# Reshaping a nanobody against a bacterial methyltransferase domain

The target, a bacterial S-adenosylmethionine-dependent methyltransferase domain-containing protein: MPEFDIIVLDPPSLAVRRGDVKASAGGYKFLNLHALRALKPAGLLLTFCCSQHLSLDLFQKIIFGAAVDSGRKVQLLKRVGHPLDHPVSLHHPEGEYLKGLLLNVLE

The starting binder, a nanobody (VHH): EVQLVESGGGLVQAGGSLRLSCVASGITISNRLMAWYRQPPGNERDWVATIYRSLTDYADSVKGRFTVSRDNAKNTLYLQMNSLEPEDTATYYCWDFRNSIWGQGTLVTVSS

A model of the two together, with the target as the first chain:
């Protein structure tokens, strides 16, 4: 039953090694699929990935797959994948790996 | 140190059943995102099932035949495989998303 207006999904990194990217994609897809199913119409999903092995392009493709599987009409409102959007430590450029998408579930 | 050890594989006739186990050490599997994958001979690893709390998802090829579950007291993830088909022949791996850790695998061979 859809019961939420807003979900923020910020899991820990699910991709530690380059060879595990396919498996990690499945985890992100699973979490986002269930988040989309839980949102009311007009609901918002802010979803993050902090893995150094998943590009913003790949992350968006994963979320697209989750949206298709959910049967929901989903609109991408904003992408967050550049350090300017998330300030980073000068000694640890983890911000270069932090990727975010803001999604609206239309129906 | 984190380790996942799969067991329960073997030779089984088509239509048969097996239950695979994945014993975890160095982590507690309660409330963790975990999955089963399989690698058919000469092929890539394919996703089988994922579990998080009460939520489960399955690959279309195994829906209705396979059930993923866990026993938190034994820190063990299970895969109950029913109505096995020769196409289910593969090495089965459990996977912990958070640590990106595979087990060493357990071989399942389904004969016709």
């Amino acid at each position: 039953m859809p019961e939420f207006d807003i979900i923020v999904l910020d899991p820990p990194s699910l991709a530690v090694r380059r060879g595990d990217v396919k498996a990690s994609a499945g985890g992100y897809k699973f979490l986002n699929l269930h988040a989309l199913r839980a949102l009311k119409p007009a609901g918002l999903l802010l979803t993050f990935c902090c893995s150094q092995h998943l590009s913003l392009d790949l992350f968006q493709k994963i979320i697209f797959g989750a949206a298709v599987d959910s049967g929901r009409k989903v609109q991408l409102l904003k992408r967050v994948g550049h350090p300017l959007d998330h300030p980073v430590s000068l000694h640890h450029p983890e911000g270069e790996y932090l990727k975010g998408l803001l999604l609206n579930v239309l129906e | 140190e984190v380790q996942l050890v799969e067991s329960g594989g073997g030779l089984v006739q088509a239509g048969g059943s097996l239950r695979l186990s994945c014993v975890a050490s160095g982590i507690t599997i309660s409330n963790r995102l975990m999955a089963w994958y399989r690698q058919p001979p000469g092929n890539e690893r394919d996703w089988v099932a994922t579990i998080y709390r009460s939520l489960t998802d399955y690959a279309d090829s195994v829906k209705g035949r396979f059930t993923v579950s866990r026993d938190n007291a034994k820190n063990t993830l299970y895969l109950q495989m029913n109505s096995l088909e020769p196409e289910d022949t593969a090495t089965y791996y459990c996977w912990d998303f958070r640590n990106s850790i595979w087990g060493q695998g357990t071989l399942v061979t389904v004969s016709s």

The site combined a helical surface, from target D20 to R37, with the loop before it. Target A23, S24, G26 and G27 formed a patch of small residues beside the bulkier F30, L31 and H34. The binder's CDR2 loop met the bulky end, while CDR3 covered the small residues and reached the target loop. Numbering is sequential along each chain and follows no antibody scheme.

Every structure and outcome here was computed, and none was measured. Each variant was made from the best design so far and compared with it.

## CDR2 and CDR3 along the helical surface

The first variant combined D57->F and I101->L. Binder D57 had rested against target F30 and hydrogen-bonded to H34, while binder I101 had no steady contact. Once these substitutions were introduced, the nanobody became a much weaker binder in the prediction. Its placement was uncertain, but phenylalanine cannot make aspartate's hydrogen bond, which may have mattered.

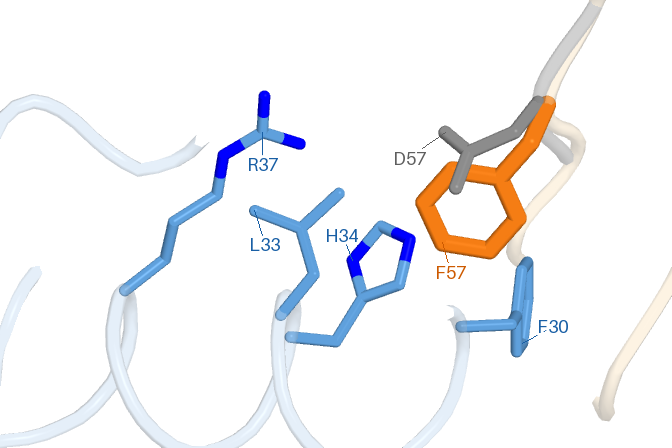
Binder D57->F laid onto the earlier pose, with the old side chain gray, the new one orange, and target F30, L33, H34 and R37 blue. Each close-up shows one of several predicted models, with close polar atoms joined by dashes; the text follows the consensus of the predictions, so the two can differ.

Next came T50->M and W95->S. Binder T50 had touched target F30, and binder W95 had covered target D20 and A23. The short version of the prediction: likely much worse binding. No reliable arrangement emerged. Shrinking tryptophan to serine could have left a gap, though the methionine may also have contributed.

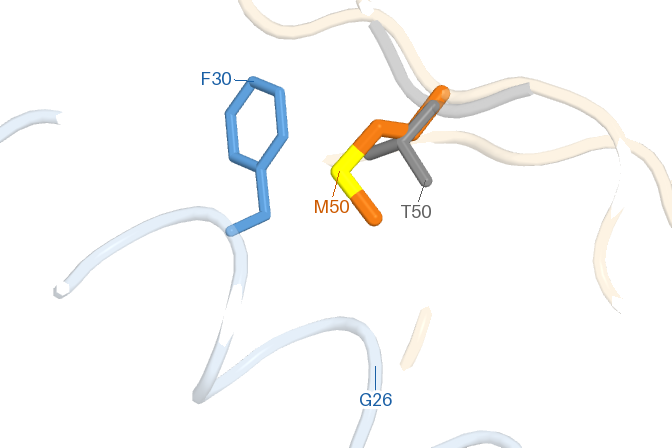
Binder T50->M overlaid on the earlier pose, beside target G26 and F30.

F97->L and I101->W changed CDR3, where F97 had lain across target A23, S24, G26 and G27 and binder I101 had no regular partner. Modeling suggested that, upon these substitutions, the binder lost affinity. The new contacts were unclear, but leucine may cover such a shallow patch less well than a flat ring.

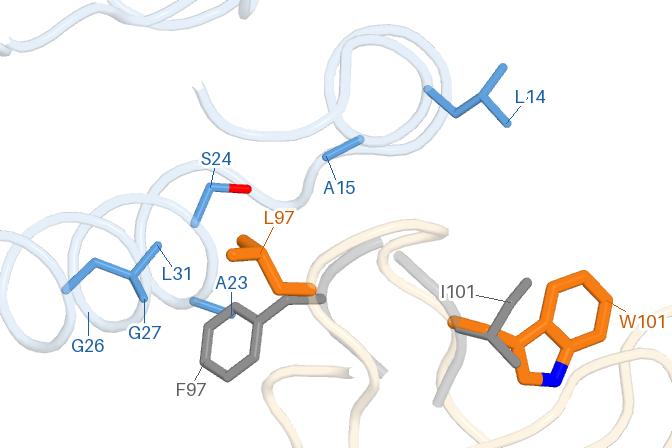
Binder F97->L and I101->W with target residues including L14, A23, S24 and G27.

Another variant paired F97->Y, on that same patch, with S100->Y. Binder S100 had touched target V16 and hydrogen-bonded to its backbone. Once both tyrosines were in, predicted binding became far weaker. The model could not settle the complex, and either larger side chain might have crowded it.

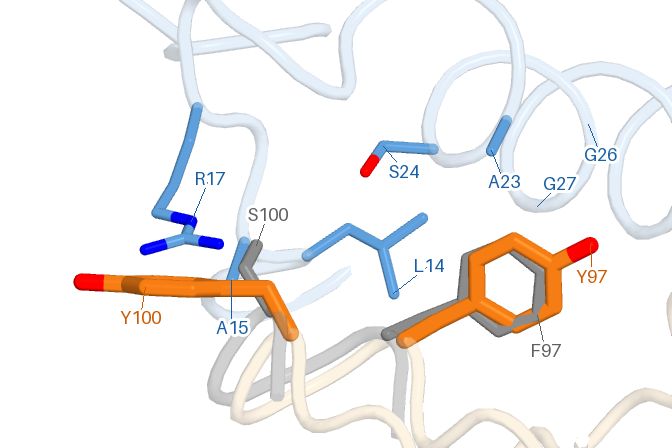
Binder F97->Y and S100->Y near target L14, R17, S24 and G27.

T50->F and D57->N replaced two binder residues that touched target F30, the aspartate also bonding to target H34. The short version for this pair: far poorer predicted binding. Without a trustworthy structure, the added bulk could not be separated from the lost negative charge.

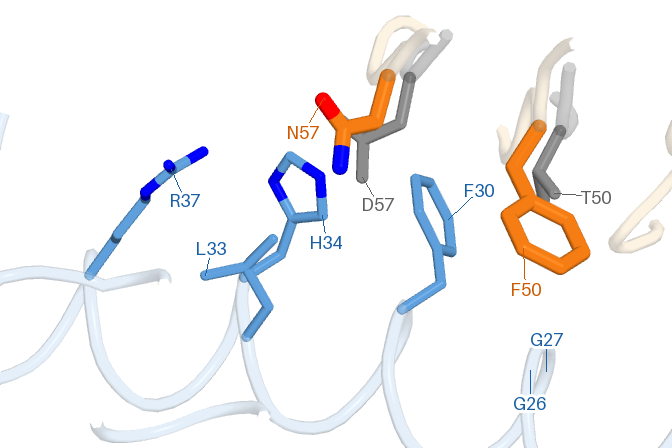
Binder T50->F and D57->N near target G26, G27, F30 and H34.

T56->W and D57->K altered neighbors in CDR2. T56 had only grazed target F30, while binder D57 had engaged target F30 and H34. Modeling suggested a large loss of affinity, with no dependable placement. Lysine reversed the charge near target H34 and R37, a plausible penalty, although tryptophan's size was another suspect.

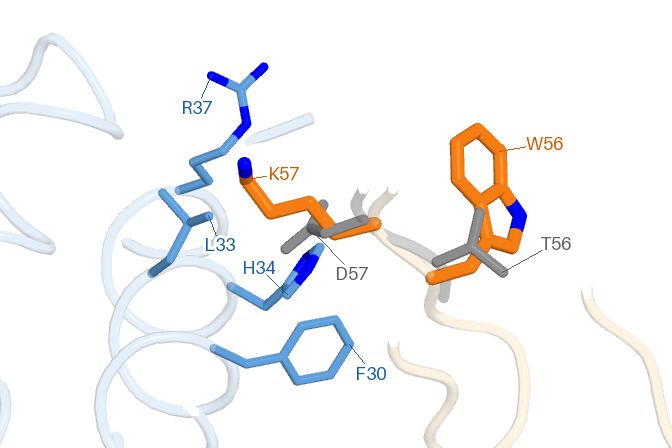
Binder T56->W and D57->K with target F30, L33, H34 and R37.

T50->Y and Y52->I came next, both at binder positions that leaned on target F30. Once they were introduced, the nanobody was predicted to bind much more weakly. Its contacts were unresolved. Branched isoleucine may have been a poor replacement for an aromatic ring beside target F30.

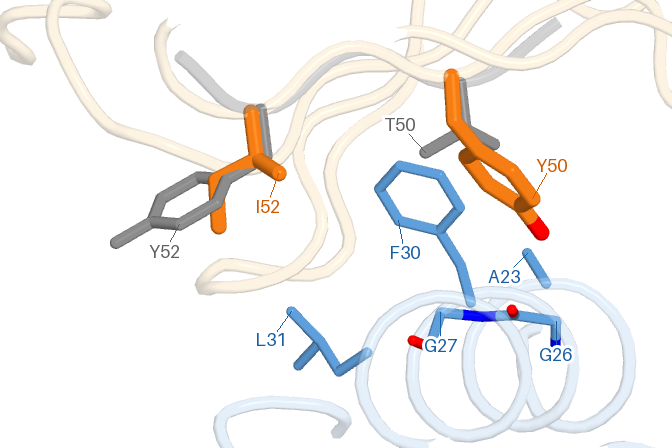
Binder T50->Y and Y52->I with target A23, G26, G27, F30 and L31.

Y52->I was also paired with S100->R, replacing the ring against target F30 and the serine bonded to target V16. The short version: binding was predicted to be much weaker. With both ends of the interface changed and no clear pose, neither substitution could be singled out.

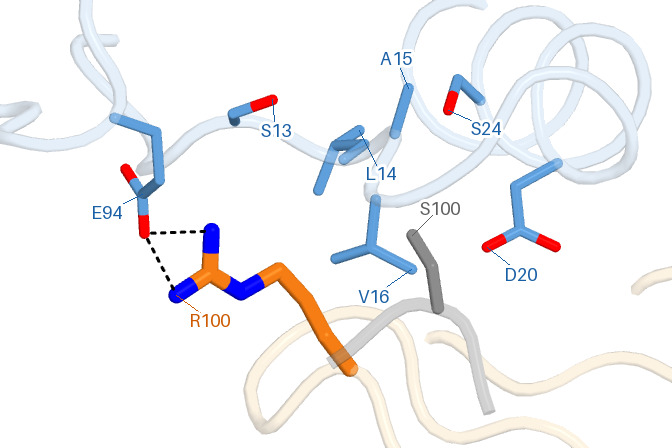
Binder S100->R near target S13, L14, V16, D20 and E94.

L33->F and Y52->I followed. Binder L33, in CDR1, had nestled against target G27, F30 and L31, sharing F30 with binder Y52. Modeling suggested that the binder lost a great deal of affinity, and its position was doubtful. All three variants containing Y52->I had fared badly, implicating that substitution without isolating it.

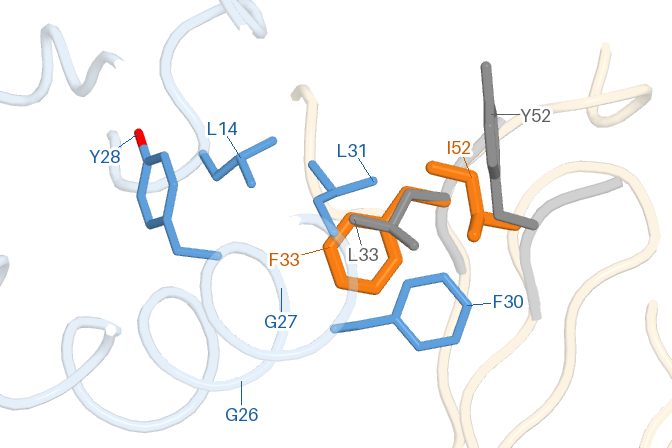
Binder L33->F and Y52->I superimposed on the earlier pose, near target G27, Y28, F30 and L31.

## CDR3 beside the target loop

S100->Y and I101->E replaced the binder serine at target V16 and its neighbor, which lacked a stable contact. Once the pair was introduced, modeled binding became weaker. The geometry was too uncertain to explain why.

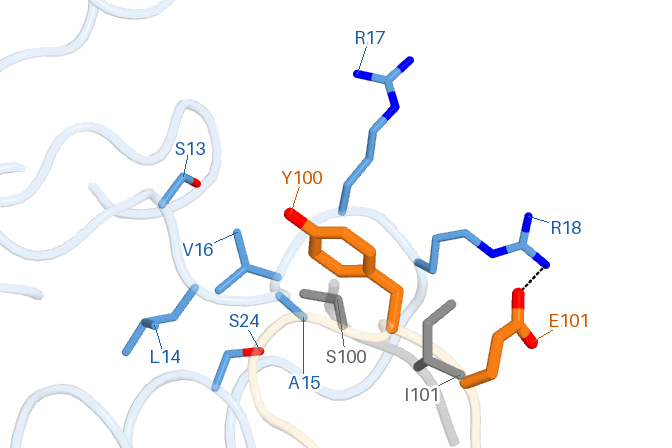
Binder S100->Y and I101->E beside target S13 through R18 and S24.

F97->N and N99->D changed the binder ring over target A23, S24, G26 and G27, plus an asparagine with no lasting contact. The short version: far worse binding was expected. No convincing complex formed in the model. A small polar amide would plausibly lose the ring's broad nonpolar contact. The starting sequence remained the best design so far.

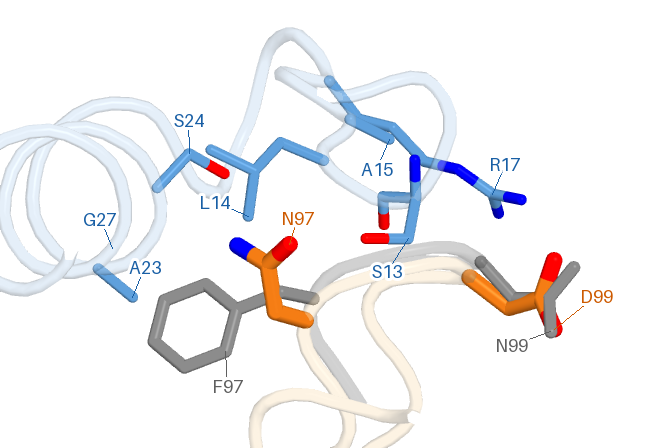
Binder F97->N and N99->D near target L14, R17, S24 and G27.

## Around the target's paired glycines

T50->Y was then combined with T56->A. Binder T50 had sat against target F30, which binder T56 only brushed. Modeling suggested that, upon these substitutions, the binder gained affinity, and both were carried forward.

Binder Y50 lay against target G26, G27 and F30 and hydrogen-bonded to the glycines' backbone, while binder A56 made no steady contact. Glycine has no side chain, so a ring can approach the helix closely there, which may explain the gain. Elsewhere, binder F97 traded target G26 for Y28, binder S100 engaged target D20 as binder W95 left it, and binder L55 lost target F30. The contrast with the earlier T50->Y variant cast further suspicion on Y52->I, although T56->A could itself have helped.

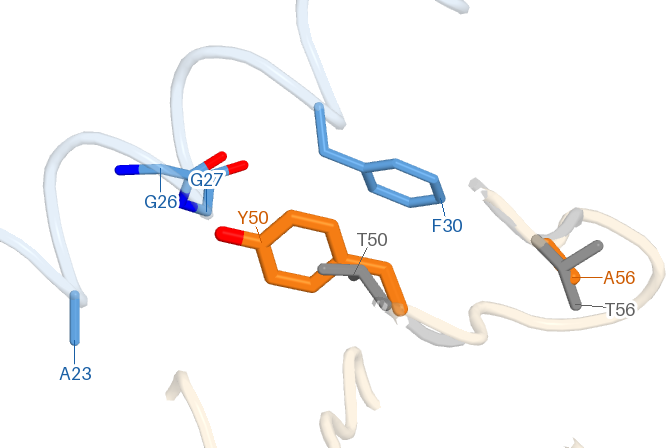
Binder T50->Y and T56->A with target A23, G26, G27 and F30.

From this design, Y50->T and F97->L replaced two rings, the first on the target glycines and F30, the second on target S24, G27, Y28 and L31. Once both were replaced, the nanobody became a far weaker binder by prediction. It could not be placed reliably, but the smaller side chains probably covered less of the helix.

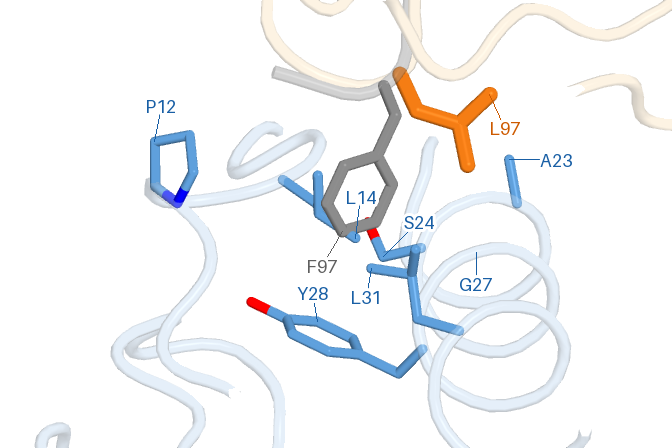
Binder F97->L near target S24, G27, Y28 and L31.

F97->L was next tried with S100->P. Binder F97 held the same helical patch, while binder S100 hydrogen-bonded to target D20 and, through its own backbone, to target R17. The short version, as modeled: likely much worse binding. The new contacts were undetermined. Proline lacks both a hydroxyl and a backbone NH, which may have compounded the loss of the ring.

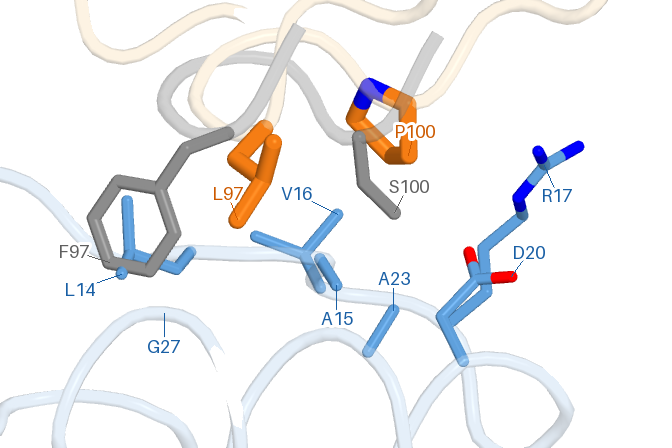
Binder F97->L and S100->P near target V16, R17, D20 and G27.

## Across the loop and helix

N99->R and S100->H changed adjacent CDR3 residues. N99 had skimmed target L14 and A15, and binder S100 had bonded to target R17 and D20. Modeling suggested that the binder gained affinity, so both substitutions joined the best design so far.

Binder H100 hydrogen-bonded to target S13 and pressed against D20 and S24. Binder R99 only grazed target L14, and binder W102 lost its hydrogen bond to target D20. Histidine's compact polar ring may have suited the junction of loop and helix, but its effect was not separated from the arginine's.

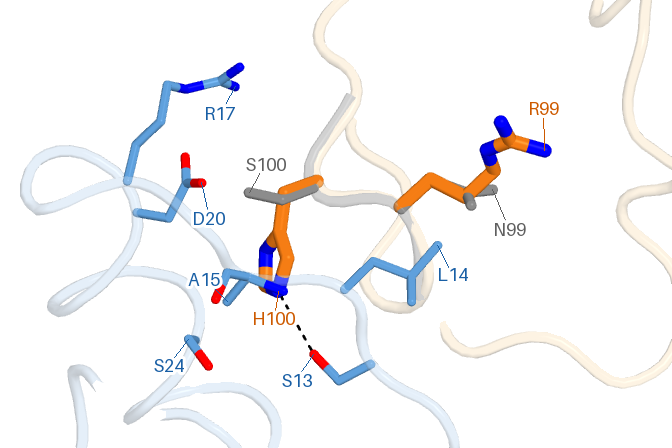
Binder N99->R and S100->H with target S13, L14, A15, R17, D20 and S24.

D57->G and R98->N followed. Binder D57 still held target F30 and H34, while binder R98 touched target P12 and shared a backbone-to-backbone hydrogen bond with target L14. Once these were introduced, computed binding became much weaker, with no well-defined pose. Glycine removed the side chain that bonded to target H34, a possible cause, and asparagine might not have reached target P12.

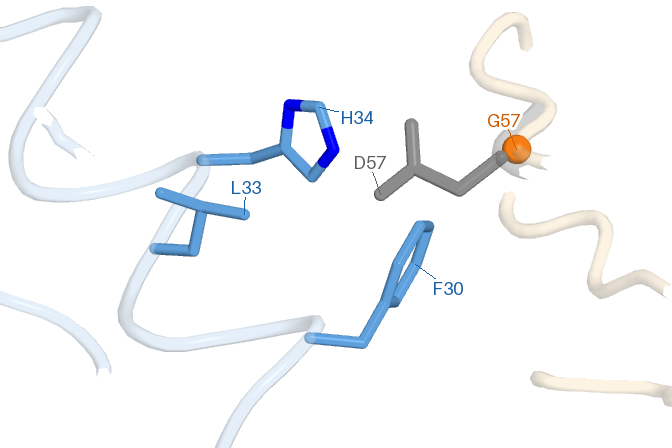
Binder D57->G laid onto the earlier pose, with target F30, L33 and H34.

Y50->T was then paired with F97->Y. Binder Y50 had covered target G26, G27 and F30, and binder F97 had met target S13, S24, G27 and Y28. Modeling suggested a steep loss of affinity and left the contacts uncertain. Threonine presumably gave up coverage of the glycines, and the added hydroxyl at binder position 97 may have fitted poorly.

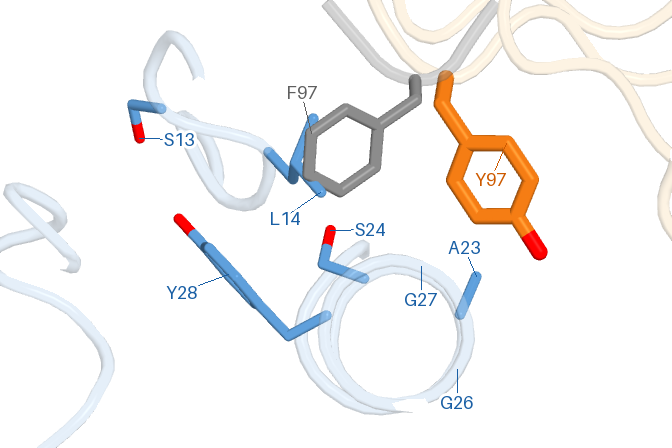
Binder F97->Y near target S13, S24, G27 and Y28.

Y50->F and R99->T removed the binder hydroxyl near the target glycines, where Y50 had hydrogen-bonded, and shortened the residue that brushed target L14. The short version: better predicted binding. Both substitutions were kept.

Binder F50 still covered target G26, G27 and F30 without those hydrogen bonds, suggesting that the ring mattered more than the hydroxyl. Binder T99 settled against target L14, binder D57 added packing against target H34, and binder F97 reached target P11. Either substitution could have driven the gain. F50's fit here also pointed toward D57->N as the trouble in their earlier pairing, though the surrounding sequence differed.

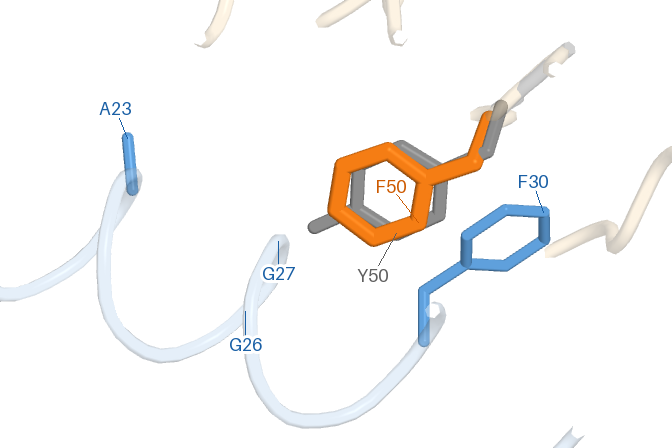
Binder Y50->F with target A23, G26, G27 and F30.

## The whole interface

The best design overall: EVQLVESGGGLVQAGGSLRLSCVASGITISNRLMAWYRQPPGNERDWVAFIYRSLADYADSVKGRFTVSRDNAKNTLYLQMNSLEPEDTATYYCWDFRTHIWGQGTLVTVSS

It carried T50->F, T56->A, N99->T and S100->H. It was predicted to bind far better than the starting nanobody, with moderate confidence in the modeled interface.

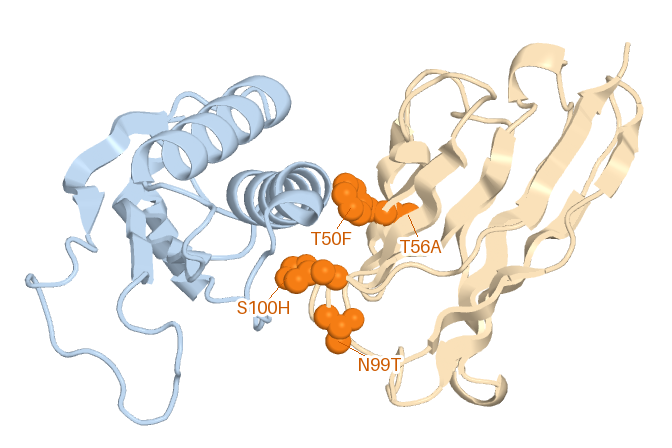
The final complex, with the target pale blue, the binder pale orange, and side chains that differ from the start as orange spheres.

Against this target, the predictions favored aromatic rings over the small residues of the helix: phenylalanine or tyrosine at binder position 50, and phenylalanine at 97. They favored surrounding target F30 with binder L33, Y52 and D57, with the aspartate also hydrogen-bonding to target H34. At the target loop, the preferred binder combination was R98 pairing backbones with target L14, a compact threonine at 99, and a histidine at 100 bonding to target S13 and the L14 backbone. Binder Y37, W95 and W102 covered target A23, and binder E44 formed a salt bridge with target K22, though of these four only W95 was varied.

The predictions disfavored every variant that replaced binder Y52, D57 or F97, as well as those that enlarged L33, shrank W95, or put tyrosine, arginine or proline at 100. Because substitutions always came in pairs, the repeated patterns are the firmest guide: keep the rings against the helix and the aspartate beside target H34.